# Reading a nanobody interface with a bacterial NIL domain-containing protein

The starting design is a nanobody that lays CDR2 and CDR3 across the β-strands of its target, a bacterial NIL domain-containing protein.

Target sequence: MKSPKEKVCERVYLTFPKDLVKEPIVCWLAKKFDIIFNIRGSTVTSEMGLVAIEIEGERGEVEKALQWLRDKGVLVEPIEKNVIE

Starting nanobody: EVQLVESGGGLVQPGGSLTLSCAASGFTFSSYPMAWYRQAPGKKRELVAYINTSGGALYMDSVKGRFTISRDNAKNSVYLQMNSLRAEDTAVYYCAKVVRRIYDGLIEPDHYWGQGTLVTVSS

The two are predicted to dock like this:
Amino acid sequence: MKSPKEKVCERVYLTFPKDLVKEPIVCWLAKKFDIIFNIRGSTVTSEMGLVAIEIEGERGEVEKALQWLRDKGVLVEPIEKNVIE
Amino acid sequence: EVQLVESGGGLVQPGGSLTLSCAASGFTFSSYPMAWYRQAPGKKRELVAYINTSGGALYMDSVKGRFTISRDNAKNSVYLQMNSLRAEDTAVYYCAKVVRRIYDGLIEPDHYWGQGTLVTVSS
């Protein structure tokens, strides 16, 4: 049987609405979940913040972390292949 | 070739409504976020609304509660429902395929644009 403890790495864009840009969401993410993430790029405009990250951890934990971000109002979407140099 | 064809613009009185449509072809529509931008004469093109591949949406502050972006992946189309229109909403509205590149710690836009559709709000 496959275990939900399988290690995975997900590459996603996180889009932070203007109201969330001031919130320490990345800090809470690091504290709440047993994951490791690496920020590959970012940009901030007057309308939103955008962060490209790689999140690594057990499948169940990564899935919980991504869903927690969505529940906070962060838009989560996969990064296209071959976009990161 | 990526093609984006906007329609639905026109002349409308303040308080009125319009629905903009954008028909997309030449790419896997469901795999890309889409956006509406607008540009008034003498002004910079600005983001109005953004929709990700799963339907999550963001809006500029001045249009929140009045505009709704939506997409139909089966029809390769994106829509902008505009209600309670105001004179300051007068602009050419552009549909955009959102593309990004990441290098040197930066995310840089590489958008593809339609030809635009004119919305005029006049009392």
């Amino acid at each position: 049987m496959k275990s939900p403890k399988e290690k995975v790495c997900e590459r996603v864009y996180l889009t932070f609405p203007k109201d969330l840009v001031k919130e320490p969401i990345v800090c809470w993410l690091a504290k709440k979940f047993d994951i490791i993430f690496n920020i590959r790029g970012s940009t901030v405009t007057s309308e939103m913040g955008l962060v490209a990250i790689e999140i690594e951890g057990e499948r169940g934990e990564v899935e919980k972390a991504l869903q927690w971000l969505r529940d906070k109002g962060v838009l989560v979407e996969p990064i296209e292949k071959n976009v990161i140099e | 070739e990526v093609q984006l064809v906007e329609s639905g613009g026109g002349l409308v009185q303040p308080g009125g409504s319009l629905t903009l449509s954008c028909a997309a072809s030449g790419f896997t529509f469901s795999s890309y976020p889409m956006a509406w931008y607008r540009q008034a004469p003498g002004k910079k093109r600005e983001l109005v609304a953004y929709i990700n591949t799963s339907g999550g949406a963001l809006y500029m502050d001045s249009v929140k509660g009045r505009f709704t972006i939506s997409r139909d992946n089966a029809k390769n189309s994106v829509y902008l429902q505009m209600n309670s229109l105001r004179a300051e909403d007068t602009a050419v509205y552009y549909c955009a395929k959102v593309v990004r590149r990441i290098y040197d710690g930066l995310i840089e836009p590489d958008h593809y644009w339609g030809q635009g559709t004119l919305v005029t709000v006049s009392s």

Every structure and binding effect here comes from a computer model's assessment of the interface, not from measurement. Numbering runs sequentially along each chain, without an antibody scheme.

In CDR3, Ile107 rests on a patch formed by target Tyr13, Gly41, Ser42, Leu50, Val51 and Ala52. Binder Ile102 packs alongside, and Gly105 makes a backbone hydrogen bond with target Ser42. Binder Arg100 forms a salt bridge with target Glu77, which CDR2 residues Tyr50 and Asn52 also contact. This is the first working design.

## 1. Histidine in place of Leu106

With histidine in place of Leu106 in CDR3, predicted binding is reduced. The leucine only grazes target Gly41 and Ser42, and the variant cannot be placed reliably, so contacts do not explain the loss. Leucine stays.

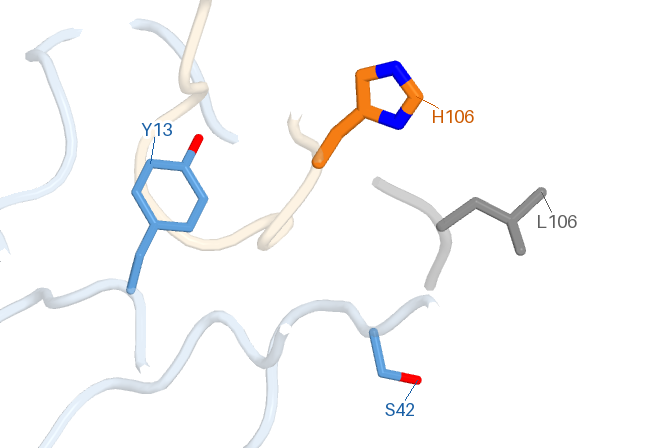
Histidine (orange) in place of Leu106 (gray), overlaid on the earlier pose, with target Tyr13 and Ser42 (blue). Each close-up shows one of several predicted models, with close polar atoms joined by dashes; the discussion ignores those that don't recur across predictions.

## 2. Isoleucine in place of Leu106

Isoleucine in place of Leu106 is disfavored by the calculation and set aside. Again no dependable pose emerges. Since isoleucine is similarly hydrophobic, greasiness alone seems insufficient to stand in for this lightly contacting leucine.

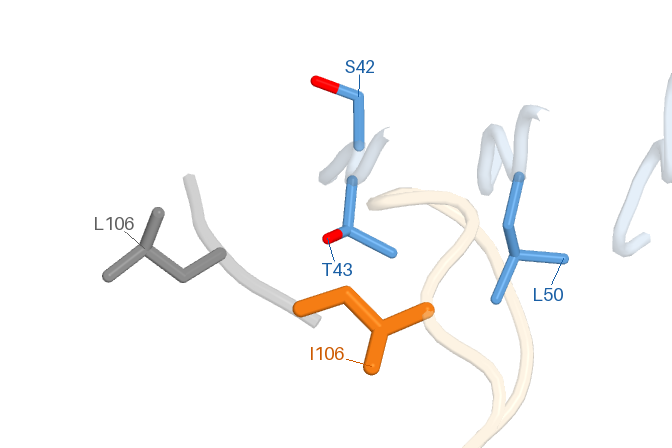
Isoleucine in place of Leu106, overlaid on the earlier pose, with target Ser42, Thr43 and Leu50.

## 3. Edits at 31, 103 and 107

This variant puts arginine in place of Ser31, phenylalanine in place of Tyr103 and leucine in place of Ile107. Predicted binding is improved, and all three enter the working design.

Arg31 in CDR1 reaches target Glu80, where serine had no stable partner. Phe103 gives up tyrosine's contact with target Glu85. Leu107 occupies much of isoleucine's patch and, along with binder Pro109, picks up target Thr43. The gain comes despite losing binder Tyr50's hydrogen bond to target Glu77 and binder Asp61's salt bridge to target Lys18. This comparison cannot apportion the credit.

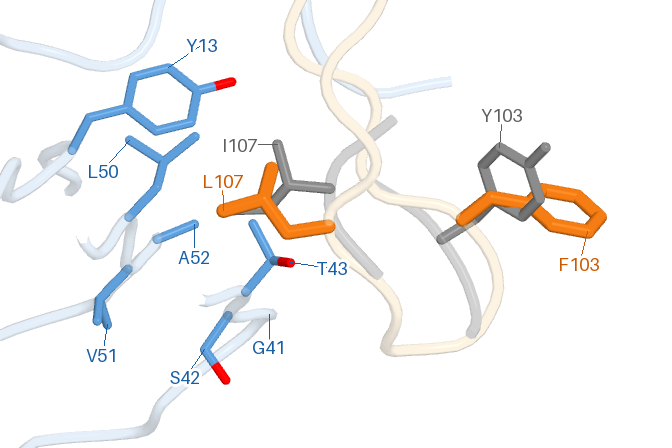
Leucine in place of Ile107 and phenylalanine in place of Tyr103, with target residues including Tyr13, Thr43 and Leu50.

## 4. Tyrosine in place of Ile102

Tyrosine in place of Ile102 is predicted to be harmful, so isoleucine remains. It sits against target Ala52 and Ile84, whereas the variant has no trustworthy pose. The larger ring may fit that space poorly.

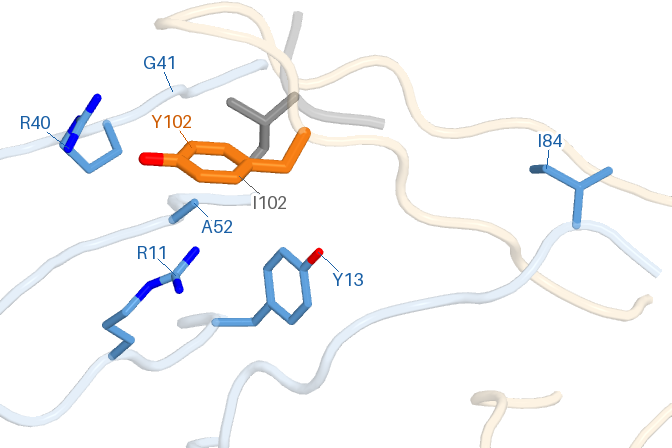
Tyrosine in place of Ile102, with target residues including Tyr13, Arg40, Ala52 and Ile84.

## 5. Threonine in place of Leu107

The calculation disfavors threonine in place of Leu107. Leucine covers target Gly41 through Thr43, Leu50 and Val51, while threonine merely brushes Thr43. The nanobody shifts, with its Ile102 moving onto target Gly41 and Leu50. A short, polar side chain probably cannot cover this patch, and leucine is retained.

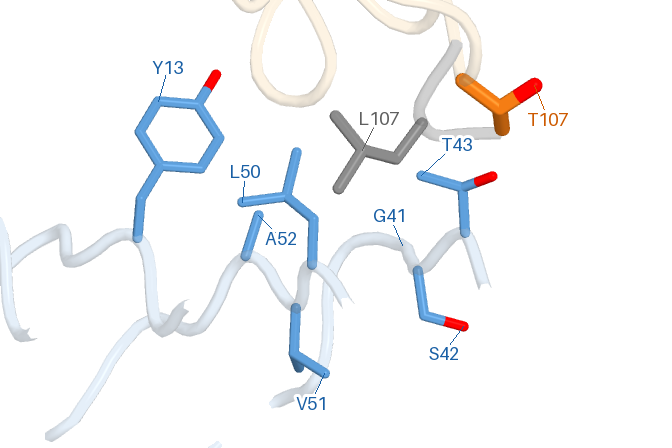
Threonine in place of Leu107, with target residues including Gly41, Thr43, Leu50 and Val51.

## 6. Valine in place of Ser54

Valine in place of Ser54 in CDR2 is predicted to be helpful and is carried forward. Serine skims target Val76, Glu77 and Pro78, whereas valine settles against Glu77. Even a charged residue offers nonpolar carbon along its side chain, which valine may exploit.

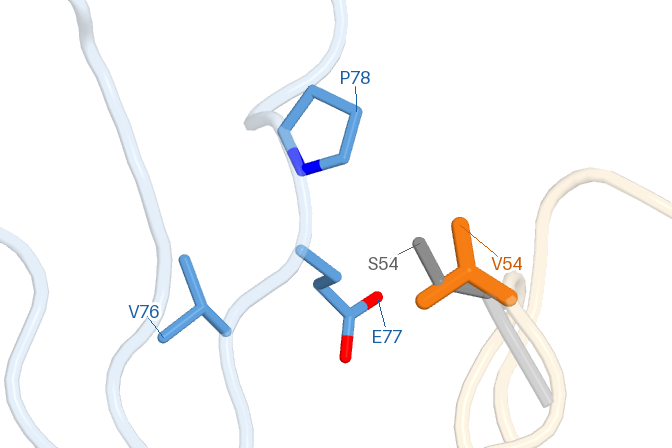
Valine in place of Ser54, with target Val76, Glu77 and Pro78.

## 7. Leucine in place of Gly56

With leucine in place of Gly56 in CDR2, predicted binding is sharply reduced. Glycine makes only glancing contact with target Leu75, and the variant's placement is uncertain. The loop may need glycine's small size or backbone freedom. Glycine stays.

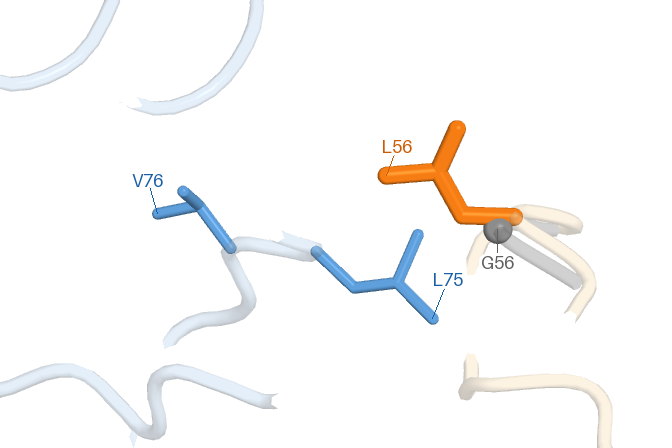
Leucine in place of Gly56, overlaid on the earlier pose, with target Leu75 and Val76.

## 8. Edits at 33 and 50

Glycine in place of Pro33 and aspartate in place of Tyr50 are together strongly disfavored by the calculation, and neither is kept. Pro33 in CDR1 lightly touches target Glu77, and Tyr50 in CDR2 rests on target Met48; neither replacement holds a contact. Binder Val54 and Leu58 also lose their respective contacts with target Glu77 and Leu75. A looser CDR1, the missing ring or added negative charge could each contribute.

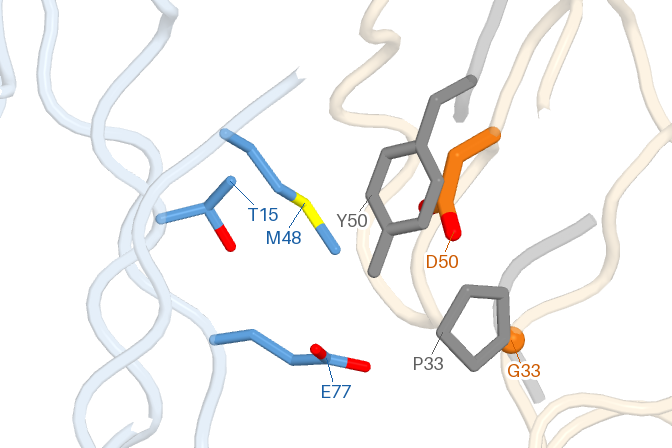
Aspartate in place of Tyr50 and glycine in place of Pro33, with target Thr15, Met48 and Glu77.

## 9. Edits at 31 and 107

Combining tyrosine in place of Arg31 with threonine in place of Leu107 is predicted to be very harmful, so both are dropped. Tyr31 trades target Glu80 for Asn82 and Val83, hydrogen bonding to Asn82. Thr107 abandons leucine's broad patch and just grazes target Thr43. That echoes variant 5, though the tyrosine's share is unknown.

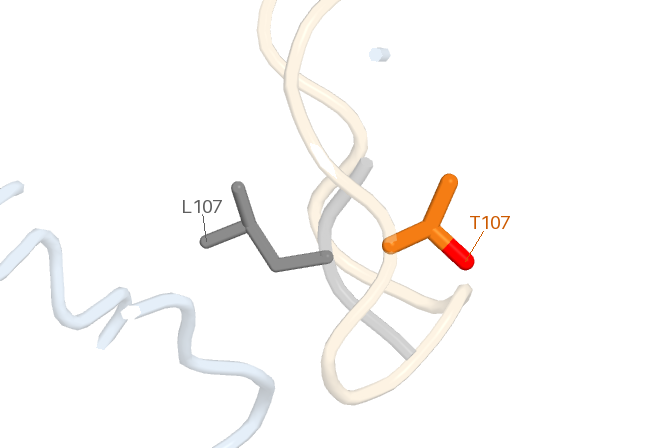
Threonine in place of Leu107, with the earlier binder overlaid on the new pose and no target residue close enough to draw.

## 10. Edits at 103 and 106

Tyrosine in place of Phe103, paired with histidine in place of Leu106, is favored by the calculation. Both join the working design. Neither ring at 103 holds a steady contact, and His106 only brushes target Arg40, Gly41 and Ser42, where leucine brushed Gly41, so the contacts leave the gain unexplained. The same histidine was disfavored in variant 1, suggesting that its effect depends on the surrounding sequence.

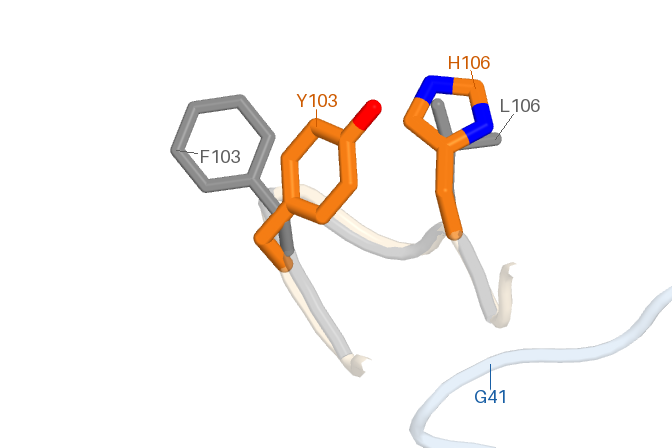
Histidine in place of Leu106 and tyrosine in place of Phe103, with target Gly41.

## 11. Isoleucine in place of Leu107

With isoleucine in place of Leu107, predicted binding is greatly reduced, and leucine stays. Leucine spans the patch around target Tyr13 and Leu50, while the variant yields no reliable pose. These side chains are isomers, so the position of the branch appears to matter in this background.

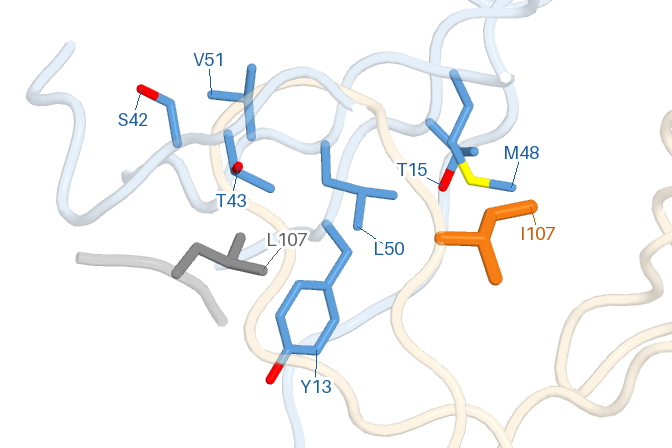
Isoleucine in place of Leu107, overlaid on the earlier pose, with target residues including Tyr13, Ser42 and Leu50.

## 12. Edits at 31, 98 and 107

This variant has asparagine in place of Arg31, isoleucine in place of Val98 and isoleucine in place of Leu107. The calculation strongly disfavors it, and none of the edits is kept.

Asn31 loses arginine's salt bridge to target Glu80, while CDR3 position 98 has no stable contact either way. Ile107 covers leucine's patch and adds a backbone hydrogen bond to target Ser42, but binder Pro109 leaves target Thr43 and Leu50. Good local contacts can evidently accompany a poorer prediction overall.

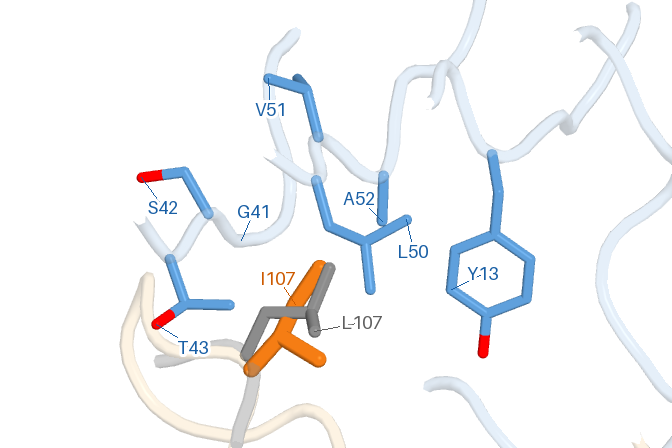
Isoleucine in place of Leu107, with target residues including Tyr13, Ser42, Thr43 and Leu50.

## 13. Leucine in place of Pro109

Leucine in place of Pro109 in CDR3 improves predicted binding and is adopted. Proline contacts target Thr43 and Leu50. Leucine keeps only Thr43, while binder Arg100 now lies against target Leu50. Releasing proline's backbone constraint may let the loop settle more comfortably.

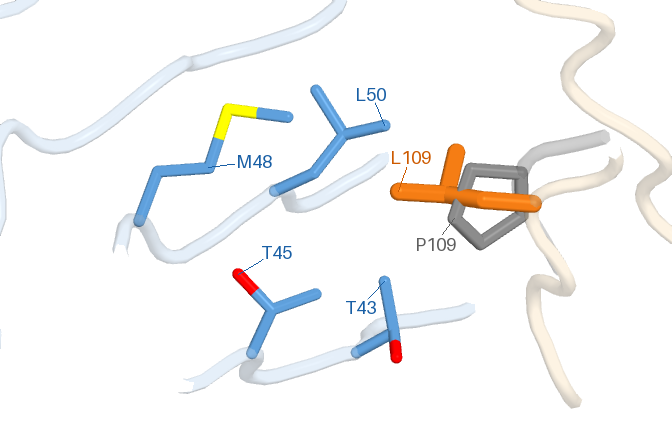
Leucine in place of Pro109, with target Thr43, Thr45, Met48 and Leu50.

## 14. Edits at 31, 53 and 102

With tyrosine in place of Arg31, aspartate in place of Thr53 and glycine in place of Ile102, predicted binding is severely reduced. The working design stands.

Tyr31 loses the contact with target Glu80. Thr53 in CDR2 hydrogen bonds to target Glu77, whereas aspartate sets a negative charge beside that acid. Gly102 makes a backbone hydrogen bond to target Tyr13 but surrenders isoleucine's packing against Tyr13, Arg40 and Ala52. Each is a plausible cost, and none is isolated.

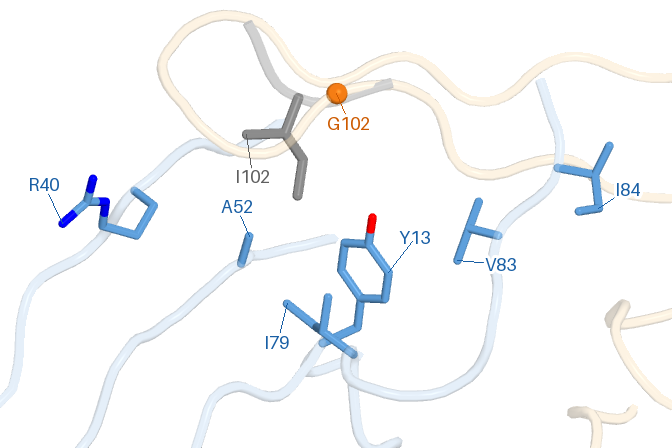
Glycine in place of Ile102, with target residues including Tyr13, Arg40 and Ala52.

## 15. Valine in place of Leu58

Valine in place of Leu58 in CDR2 leaves predicted binding essentially unchanged. The shorter side chain keeps target Met48 but no longer reaches Leu75, suggesting that this contact is dispensable here. The working design retains leucine.

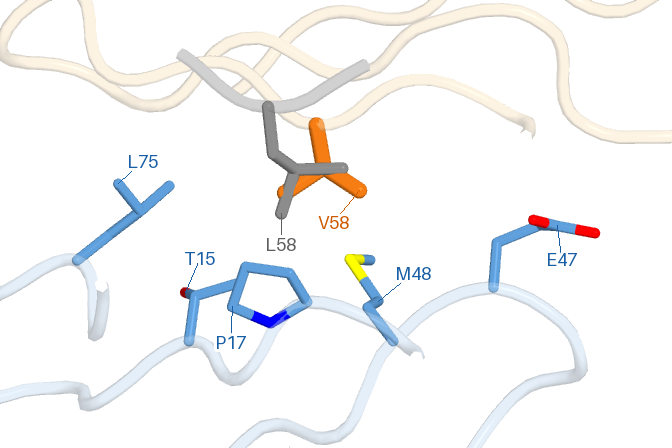
Valine in place of Leu58, with target residues including Met48 and Leu75.

## 16. Histidine in place of Leu107

Histidine in place of Leu107 is predicted to be harmful and is not kept. It only skims target Ser42 and Thr43, giving up leucine's packing, while binder Ile102 moves onto target Thr43 and Leu50. As with threonine, a polar group seems ill suited to this largely nonpolar patch.

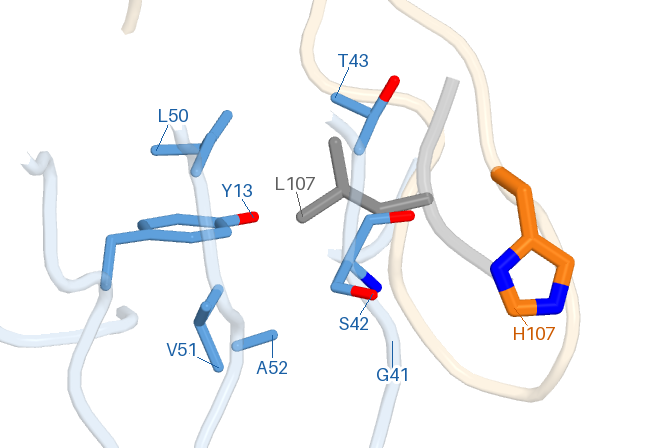
Histidine in place of Leu107, with target residues including Tyr13, Ser42, Thr43 and Leu50.

## What this target wants

Variant 13 is the best overall, with a confidently modelled interface and predicted binding greatly improved over the start. It differs from the start by Arg31, Val54, His106, Leu107 and Leu109.

Final nanobody: EVQLVESGGGLVQPGGSLTLSCAASGFTFSRYPMAWYRQAPGKKRELVAYINTVGGALYMDSVKGRFTISRDNAKNSVYLQMNSLRAEDTAVYYCAKVVRRIYDGHLELDHYWGQGTLVTVSS

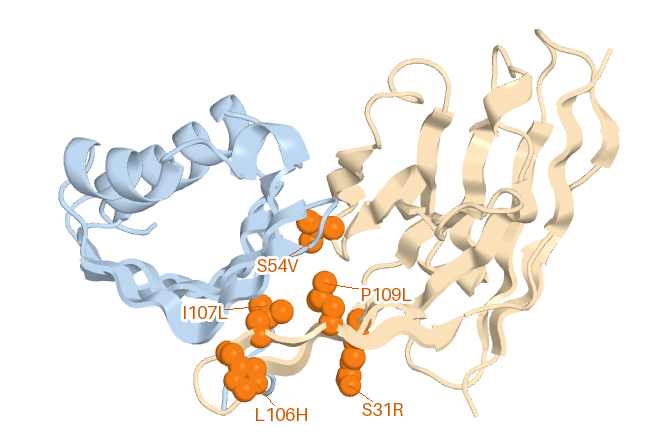
The final complex, with the target pale blue, the binder pale orange and side chains that differ from the start as orange spheres.

The predictions favor aliphatic CDR3 side chains on the strands around target Tyr13, Leu50 and Ala52. The clearest preference is for leucine at binder position 107, supported by isoleucine at 102 and by leucine at 109, which meets target Thr43. Binder His106 appears context dependent.

Around target Glu77, the favored design offers a salt bridge from Arg100, hydrogen bonds from Thr53 and packing from Val54, while binder Arg31 meets target Glu80. Of these, only the valine is tested alone. Binder Tyr50 and Leu58 cover target Met48, with valine tolerated at 58.

The calculations argue against threonine, histidine or isoleucine at binder position 107, tyrosine at 102 and leucine at 56. With less certainty, because those edits came in combinations, they also discourage removing the side chain at 102, giving up Arg31 or Pro33, and putting aspartate at 50 or 53.